Researcher: The target is the bacterial transcription termination/antitermination protein NusG.

Target sequence: MELISLNGHAWYAVYTQVNFEKRVAASLQAQGFEVFLPLMKGWDRRRGVLLWKPAFPRYLFVHCRLTPAEWRAVQKTRGVVEFVGMERPCPIPDEEIRSVWLTLNGTQGEVEGHPLLKVGDRVEVVAGPLKGVVGYLLEIGKQHRLVVGVELLGRAVSATVDAKMVRPCPF

Starting binder sequence: QSEEERAMLKKQLAFVKSVRSFFPDISREDLIDMAEARAENLGFSPEAMAQMREMLEELLKEQ

Here is the predicted structure of the unmutated complex.
């Protein structure tokens, strides 16, 4: 696990109170933080309305150096419980954040929430709207199902990709 | 009073220890301020807030 960024900045997960993700994201952005709140499409069958909801319920991501001032500012933000980490905030690899971002943008939020799995080959999407996504295979066939996640959180999203568009991506 | 409140207070002490461990030179005032902000967001009662502050003052004497 990468604990230190080369430039001192890293992505950190922030745990929020239930249903505070959007409000916390807005408040942190207003304070000048670089924030990523992953959103996915939610469906209301009766009304036919598309809703945007957090892909990682109760979590969002902040890119910062985690100085004392930054930690205090985030902690004092209404709706924030804490930075995620066992004994201290744990940085998230940039490629995990980038893969989540690419997956959600490439599928226009058409994903499903998923526990992160350790089975299957690690692959990279080399063509199509998900090009550049790195993930794990759930199912092999004419179409592949990929899991893309944040390992620290034990959480992921999954999407279906044409088998021809993926290749093995060893570490 | 309740086991839930005791568990929440224990987590507040762990939180303060984590911040202090990461930033050994952080001020006592900033530590307490951060812990109070966390407790407020978690809905601590006034009684639990007072108990937390007392427990934190005990912890911070042990530098």
């Amino acid at each position: 696990m990468e604990l230190i960024s080369l430039n001192g900045h890293a992505w950190y997960a922030v745990y929020t109170q239930v249903n505070f993700e959007k409000r916390v994201a807005a408040s942190l952005q207003a304070q000048g933080f670089e924030v990523f709140l992953p959103l996915m499409k939610g469906w209301d069958r009766r009304r036919g309305v598309l809703l945007w909801k957090p892909a990682f319920p109760r979590y969002l991501f902040v890119h910062c150096r985690l100085t004392p001032a930054e930690w205090r500012a985030v902690q004092k933000t209404r709706g924030v419980v804490e930075f995620v980490g066992m004994e201290r905030p744990c940085p998230i690899p940039d490629e995990e954040i980038r893969s989540v971002w690419l997956t959600l943008n490439g599928t226009q939020g058409e994903v499903e929430g998923h526990p992160l799995l350790k089975v299957g080959d690690r692959v990279e999407v080399v063509a199509g709207p998900l090009k550049g996504v790195v993930g794990y295979l759930l199912e092999i066939g004419k179409q592949h199902r990929l899991v893309v996640g944040v390992e620290l959180l034990g959480r992921a999203v999954s999407a279906t990709v044409d088998a021809k568009m993926v290749r093995p991506c060893p570490f | 009073q309740s086991e839930e409140e005791r568990a929440m207070l224990k987590k507040q002490l762990a939180f303060v220890k984590s911040v202090r461990s990461f930033f050994p030179d952080i001020s006592r005032e900033d530590l307490i301020d951060m812990a109070e902000a966390r407790a407020e967001n978690l809905g601590f009662s006034p009684e639990a807030m007072a108990q937390m502050r007392e427990m934190l003052e005990e912890l911070l004497k042990e530098q």

Modeller: All structures and binding effects discussed here are inferred by computation, not observed in experiments.

Researcher: How does the binder fare with F23I in its loop and R38S in helix 2?

Modeller: This mutant scores below the starting sequence, which remains the parent. Binder Phe23 originally rests against target Thr67, Pro68 and Trp71, while binder Arg38 hydrogen-bonds to the target's Val81 backbone and forms a salt bridge with Glu82. The mutant cannot be placed reliably. Losing either the aromatic ring or the long, charged side chain could be responsible.

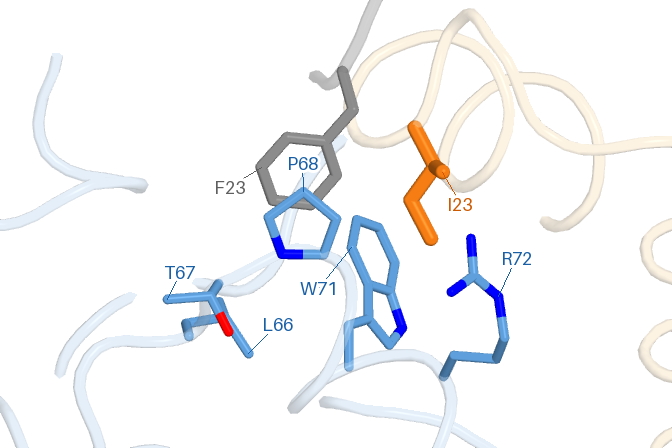
F23I near target Leu66, Thr67, Pro68, Trp71 and Arg72, with the old side chain gray, the new one orange and target residues blue. Only one of the repeated predictions is pictured each time, with dashes for its possible hydrogen bonds; a bond that most other predictions lack is treated as absent in the text.

Researcher: What about F23H alone?

Modeller: Predicted affinity increases, and this becomes the parent sequence. Like phenylalanine, binder His23 lies against target Thr67, Pro68 and Trp71, but it adds a hydrogen bond to the Leu66 backbone. The site appears to suit a flat ring that also carries a polar nitrogen.

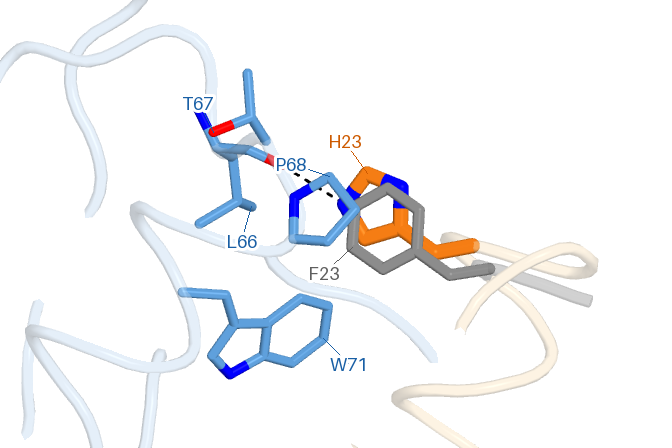
F23H beside target Leu66, Thr67, Pro68 and Trp71.

Researcher: And H23W with I26L, both in that loop?

Modeller: The pair is predicted to impair binding. Binder Trp23 retains the packing but loses the hydrogen bond to target Leu66, while binder Leu26, like isoleucine, only grazes target Pro68. Elsewhere, binder Phe22 loses touch with target Leu66, and binder Asp33 loses its salt bridge to target Arg72. The larger ring may displace its neighbours, although its effect is not isolated.

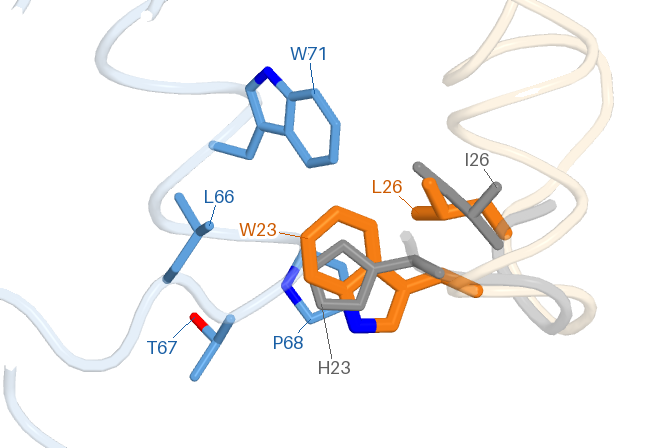
H23W and I26L with target Leu66, Thr67, Pro68 and Trp71.

Researcher: What does D33I do in helix 2?

Modeller: It brings a large predicted loss. In the parent sequence, Asp33 forms salt bridges with target Arg72 and Lys76. The mutant has no dependable binding geometry, plausibly because a hydrophobic side chain cannot complement those positive charges.

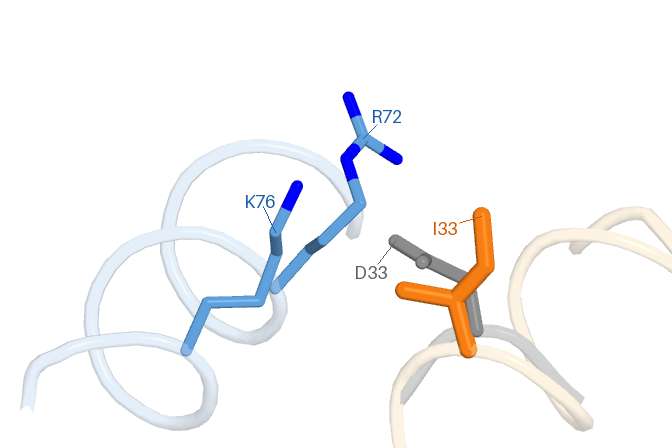
D33I beside target Arg72 and Lys76.

Researcher: Further along that helix, what about N41A?

Modeller: Predicted affinity decreases. Binder Asn41 hydrogen-bonds to the backbone of target Thr77 and Val80 and touches Arg78. Alanine keeps a bond from its own backbone to target Gln17 and settles against Gln17 and Val81, but that packing apparently cannot replace the amide's hydrogen bonds.

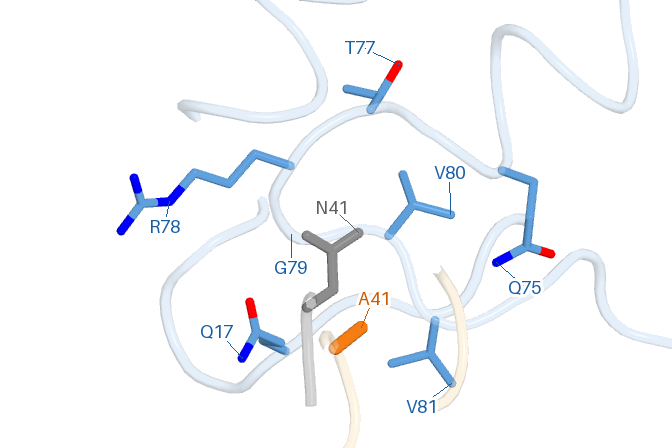
N41A among target Gln17, Thr77, Arg78, Val80 and Val81.

Researcher: Suppose F15Q, S18L and S21N in helix 1 accompany D30P in helix 2.

Modeller: That is predicted to be severely damaging. In the parent sequence, Phe15 meets target Gln75, Ser18 and Ser21 hydrogen-bond to target Glu87 and Arg88 respectively, and Asp30 pairs with target Arg72. The mutant's contacts are uncertain. Proline removes a charge and may disturb the helix, but any of these substitutions could contribute.

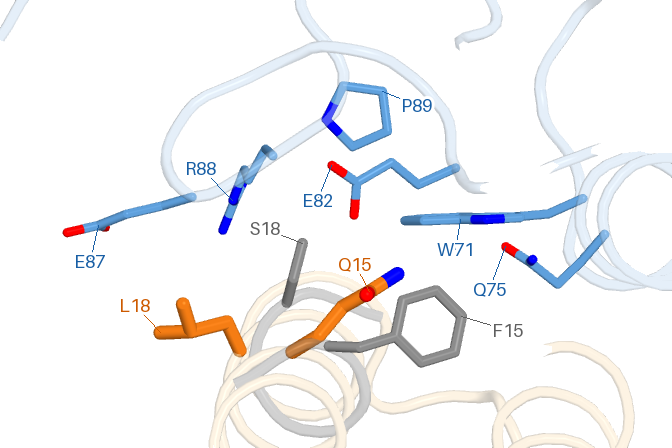
S18L and F15Q, overlaid on the earlier design's pose, near target Trp71, Gln75, Glu87 and Arg88.

Researcher: How does L42F in helix 2 compare?

Modeller: It scores far below the parent sequence. Binder Leu42 sits against target Val81, and with phenylalanine no convincing complex emerges. Since both side chains are hydrophobic, the ring's size or shape is the likelier difficulty.

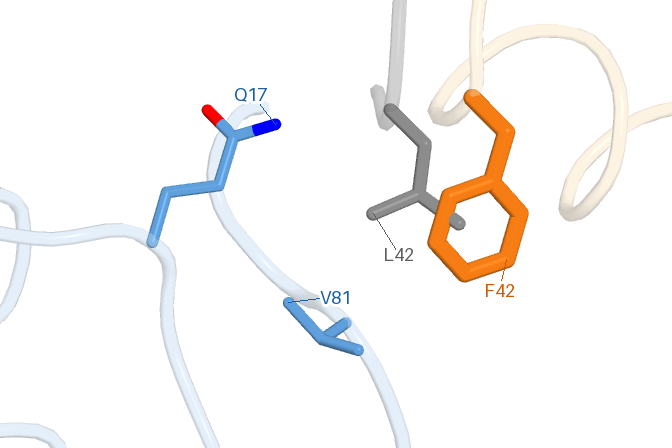
L42F near target Gln17 and Val81.

Researcher: What happens with F22T, H23K, D33N and N41S together?

Modeller: Predicted affinity falls steeply. Binder Phe22, in helix 1, normally nestles among target Leu66, Trp71, Arg88 and Pro89, and threonine offers much less surface. The binder also gives up the His23 ring, the Asp33 charge and the reach of Asn41. With so much changed and the mutant's position unresolved, no single cause stands out.

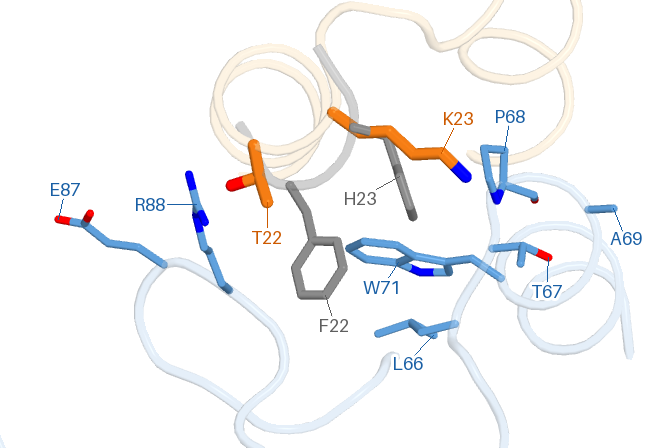
H23K and F22T, superimposed on the earlier design's pose, near target Leu66, Pro68, Trp71 and Arg88.

Researcher: And K10R in helix 1 with M34I in helix 2?

Modeller: This pair is predicted to be advantageous, and both join His23 in the parent sequence. Binder position 10 has no persistent target contact either way. Binder Met34 lies against target Trp71, Arg72 and Gln75, whereas Ile34 exchanges Gln75 for Pro68. Binder Ser21, Phe22 and Asp30 gain packing against target Arg88, Tyr12 and Pro68 respectively, although binder Ser18 loses its hydrogen bond and Asp33 its salt bridge to target Lys76. The branched isoleucine may seat the binder more snugly, but its effect cannot be separated from that of K10R.

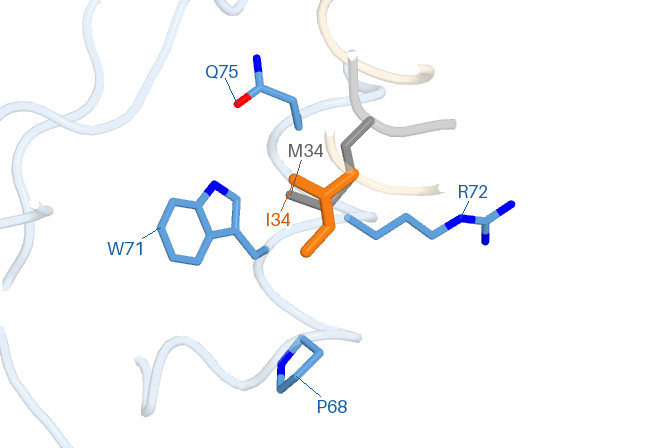
M34I among target Pro68, Trp71, Arg72 and Gln75.

Researcher: What follows from S18G, V19P, F22Y and D33E?

Modeller: A large predicted loss. In the parent sequence, Ser18 touches target Arg88, Val19 and Phe22 meet target Trp71, and Asp33 leans on target Arg72. No trustworthy arrangement is available for the mutant. Glycine and proline could destabilize helix 1, while tyrosine's hydroxyl or glutamate's extra length might fit poorly.

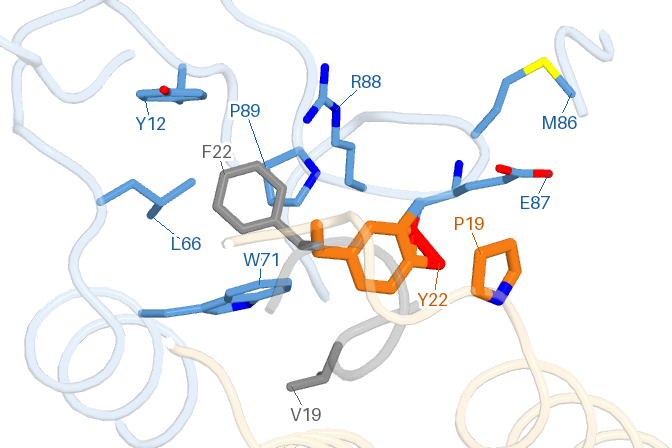
F22Y and V19P near target Tyr12, Leu66, Trp71, Arg88 and Pro89.

Researcher: What about V19I with I34V?

Modeller: Together they are predicted to impair binding severely. Binder Val19 and Ile34 both contact target Trp71, from different helices. One gains a carbon and the other loses one, leaving the binder's placement uncertain. This suggests that shape matters around Trp71 even when total side-chain volume is preserved.

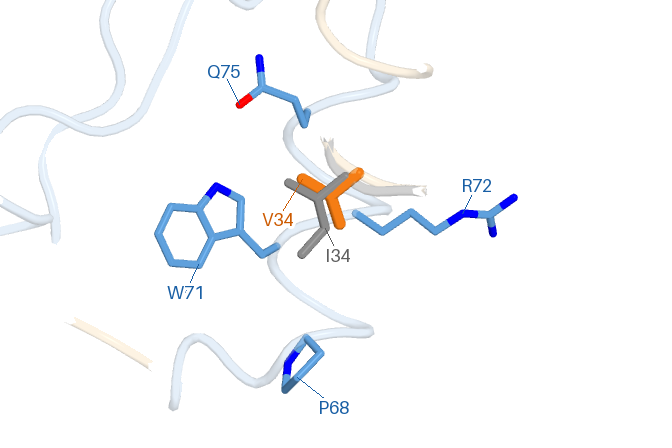
I34V, laid onto the earlier design's pose, with target Pro68, Trp71, Arg72 and Gln75.

Researcher: How do K11R and V16A in helix 1 fare?

Modeller: They give a predicted gain, and both enter the parent sequence. Neither position touches the target consistently before or after substitution, so the contacts do not explain the result.

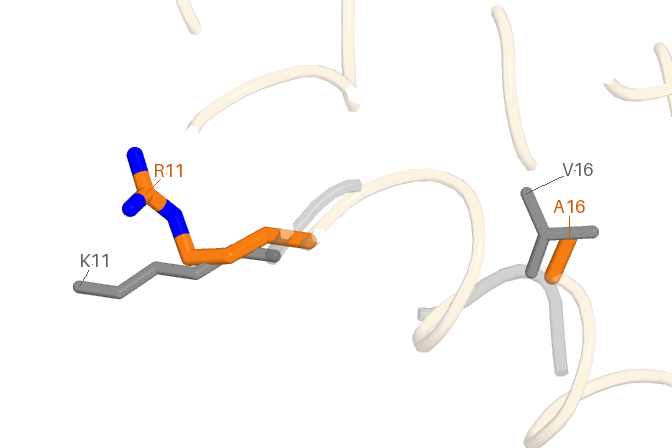
K11R and V16A, with no target residue near enough to be drawn.

Researcher: And S2T, H23L, I34M and F44Y?

Modeller: This mutant scores far below its parent. Binder loop residues Ser2 and Phe44 have no lasting target contacts to lose, but His23 and Ile34 both meet target Pro68 and Trp71. The new contacts cannot be assigned. Leucine's side chain cannot hydrogen-bond to target Leu66, which may contribute, as may the return to methionine at binder position 34.

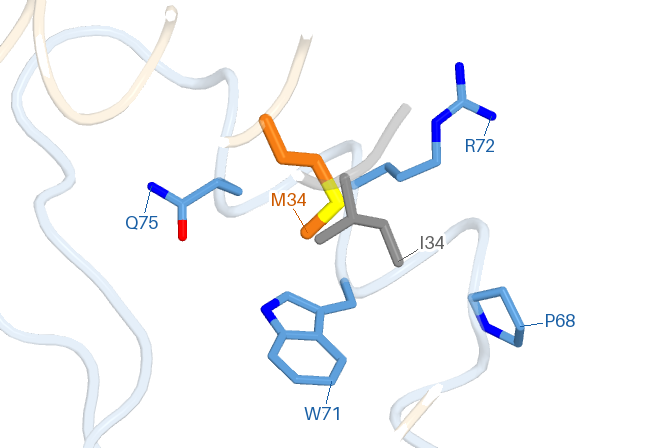
I34M beside target Pro68, Trp71, Arg72 and Gln75.

Researcher: What does F15L do by itself?

Modeller: Predicted affinity decreases sharply. From helix 1, binder Phe15 spans target Trp71 and Gln75, whereas leucine reaches only Trp71. The smaller contact surface may be costly in this particular sequence.

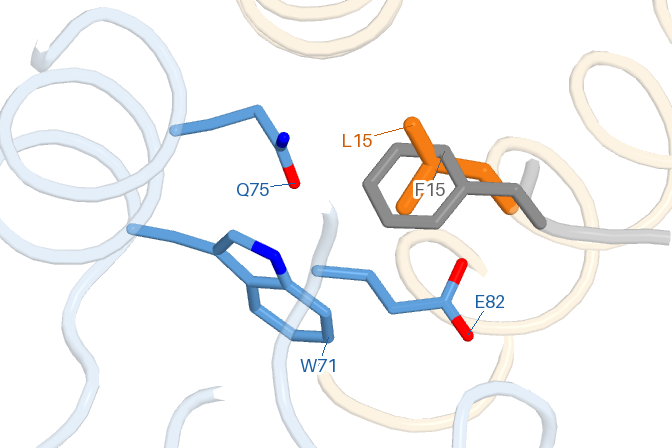
F15L near target Trp71, Gln75 and Glu82.

Researcher: What if V19I is paired with R38V?

Modeller: That is predicted to be highly damaging. Binder Val19 contacts target Trp71, while binder Arg38 lies along target Gln75, bonds to the Val81 backbone and pairs with Glu82. Valine offers neither arginine's reach nor its charge, and the mutant finds no well-defined fit. Each position has now been altered in two unfavorable mutants, but never alone.

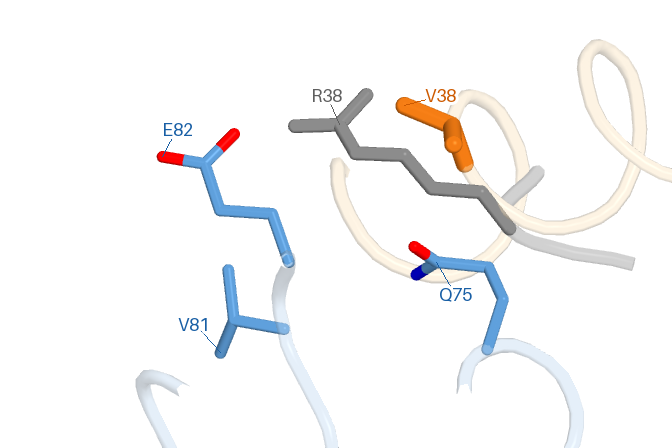
R38V beside target Gln75, Val81 and Glu82.

Researcher: Back in the loop, what about I26P?

Modeller: The predicted loss is large. Binder Ile26 rests against target Pro68 in the current parent sequence, but where the mutant sits is unclear. Proline restricts the backbone and might reshape the binder loop that also presents His23.

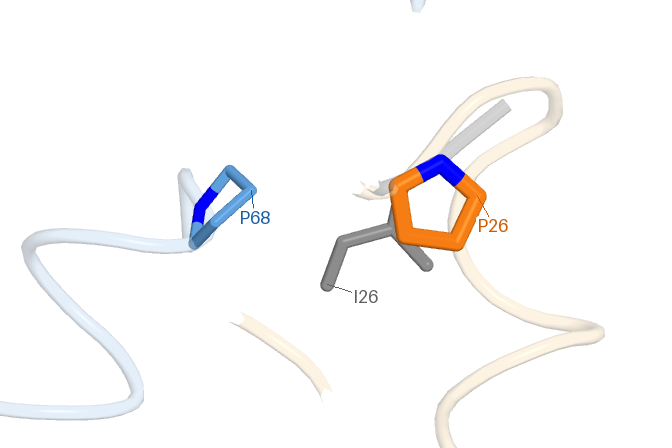
I26P next to target Pro68.

Researcher: How about F15Y, S18I, S21L and I26T?

Modeller: Predicted affinity drops greatly. In the parent sequence, Phe15 meets target Trp71 and Gln75, both serines touch target Arg88, and Ile26 meets target Pro68. Replacing the serines with bulkier residues could crowd the target loop, while the other substitutions add hydroxyls at packing sites. Without a reliable model of the complex, these remain possibilities.

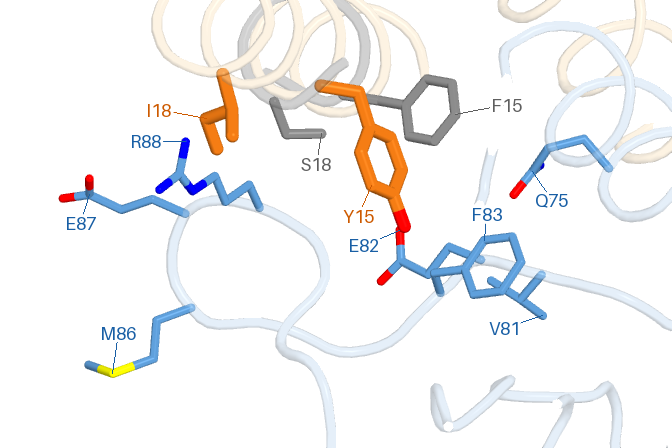
F15Y and S18I, overlaid on the earlier design's pose, near target Gln75, Glu82, Met86, Glu87 and Arg88.

Researcher: And L13M, A14Q and F15L in helix 1, with F44Y in a loop?

Modeller: This combination is predicted to improve binding and becomes the parent sequence. Binder positions 13 and 44 remain without stable target contacts, while Gln14, unlike alanine, brushes target Met86. Binder Leu15 again keeps target Trp71 and loses Gln75, and binder Asn41 gains contact with target Lys76. Since F15L alone is a large predicted loss, the accompanying substitutions appear to compensate, though the contacts do not clearly show how.

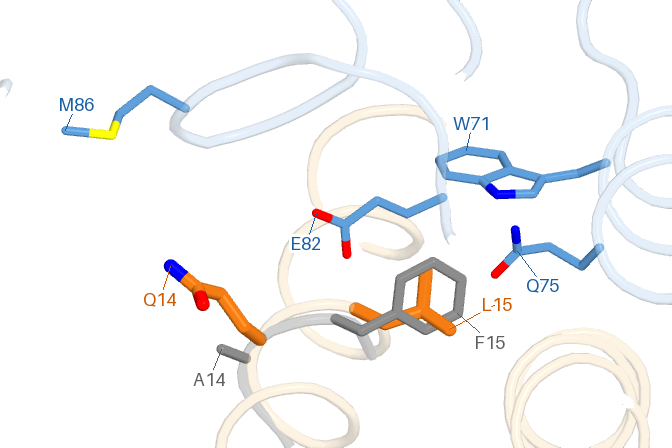
F15L and A14Q with target Trp71, Gln75, Glu82 and Met86.

Researcher: Which design is best overall?

Modeller: That last mutant, which scores far above the start and has a confidently predicted interface. It carries K10R, K11R, L13M, A14Q, F15L, V16A, F23H, M34I and F44Y.

Final sequence: QSEEERAMLRRQMQLAKSVRSFHPDISREDLIDIAEARAENLGYSPEAMAQMREMLEELLKEQ

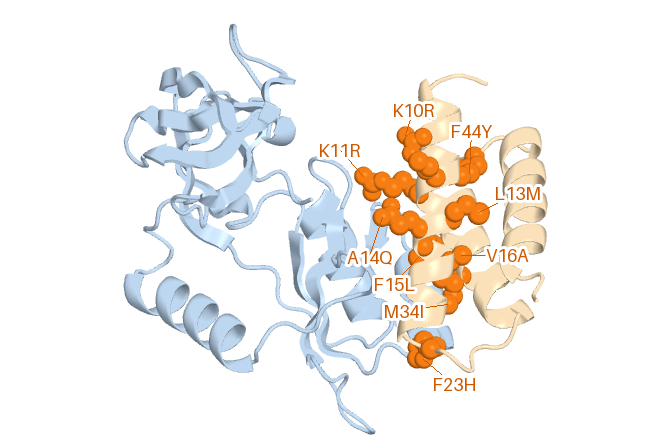
The whole final complex, with the target pale blue, the binder pale orange and side chains that differ from the start as orange spheres.

Researcher: So what does this target want from a binder?

Modeller: The predictions favor closely fitted hydrophobic side chains around target Trp71, supplied by binder Leu15, Val19, Phe22 and Ile34, with binder Ile26 against target Pro68. At binder position 23 they favor histidine, which combines ring packing with a hydrogen bond to the target's Leu66 backbone. It is the only substitution shown to give a predicted gain alone.

Around that patch, they favor polar groups that reach the target's backbone or complement its charges. In the final model, binder Asn41 bonds to the backbone of target Gln75, Thr77 and Val80, and binder Arg38 to that of Val81. Binder Arg11 and Arg38 both pair with target Glu82, and the binder's small Ser18 and Ser21 meet target Glu87 and Arg88.

Within the binder, the predictions argue against isoleucine in place of Asp33, alanine at 41, phenylalanine at 42 and proline at 26. Evidence against tryptophan at 23, helix prolines or resizing Val19 and Ile34 comes only from combined substitutions. Position 15 depends on context: the predictions favor leucine there only alongside its accompanying changes.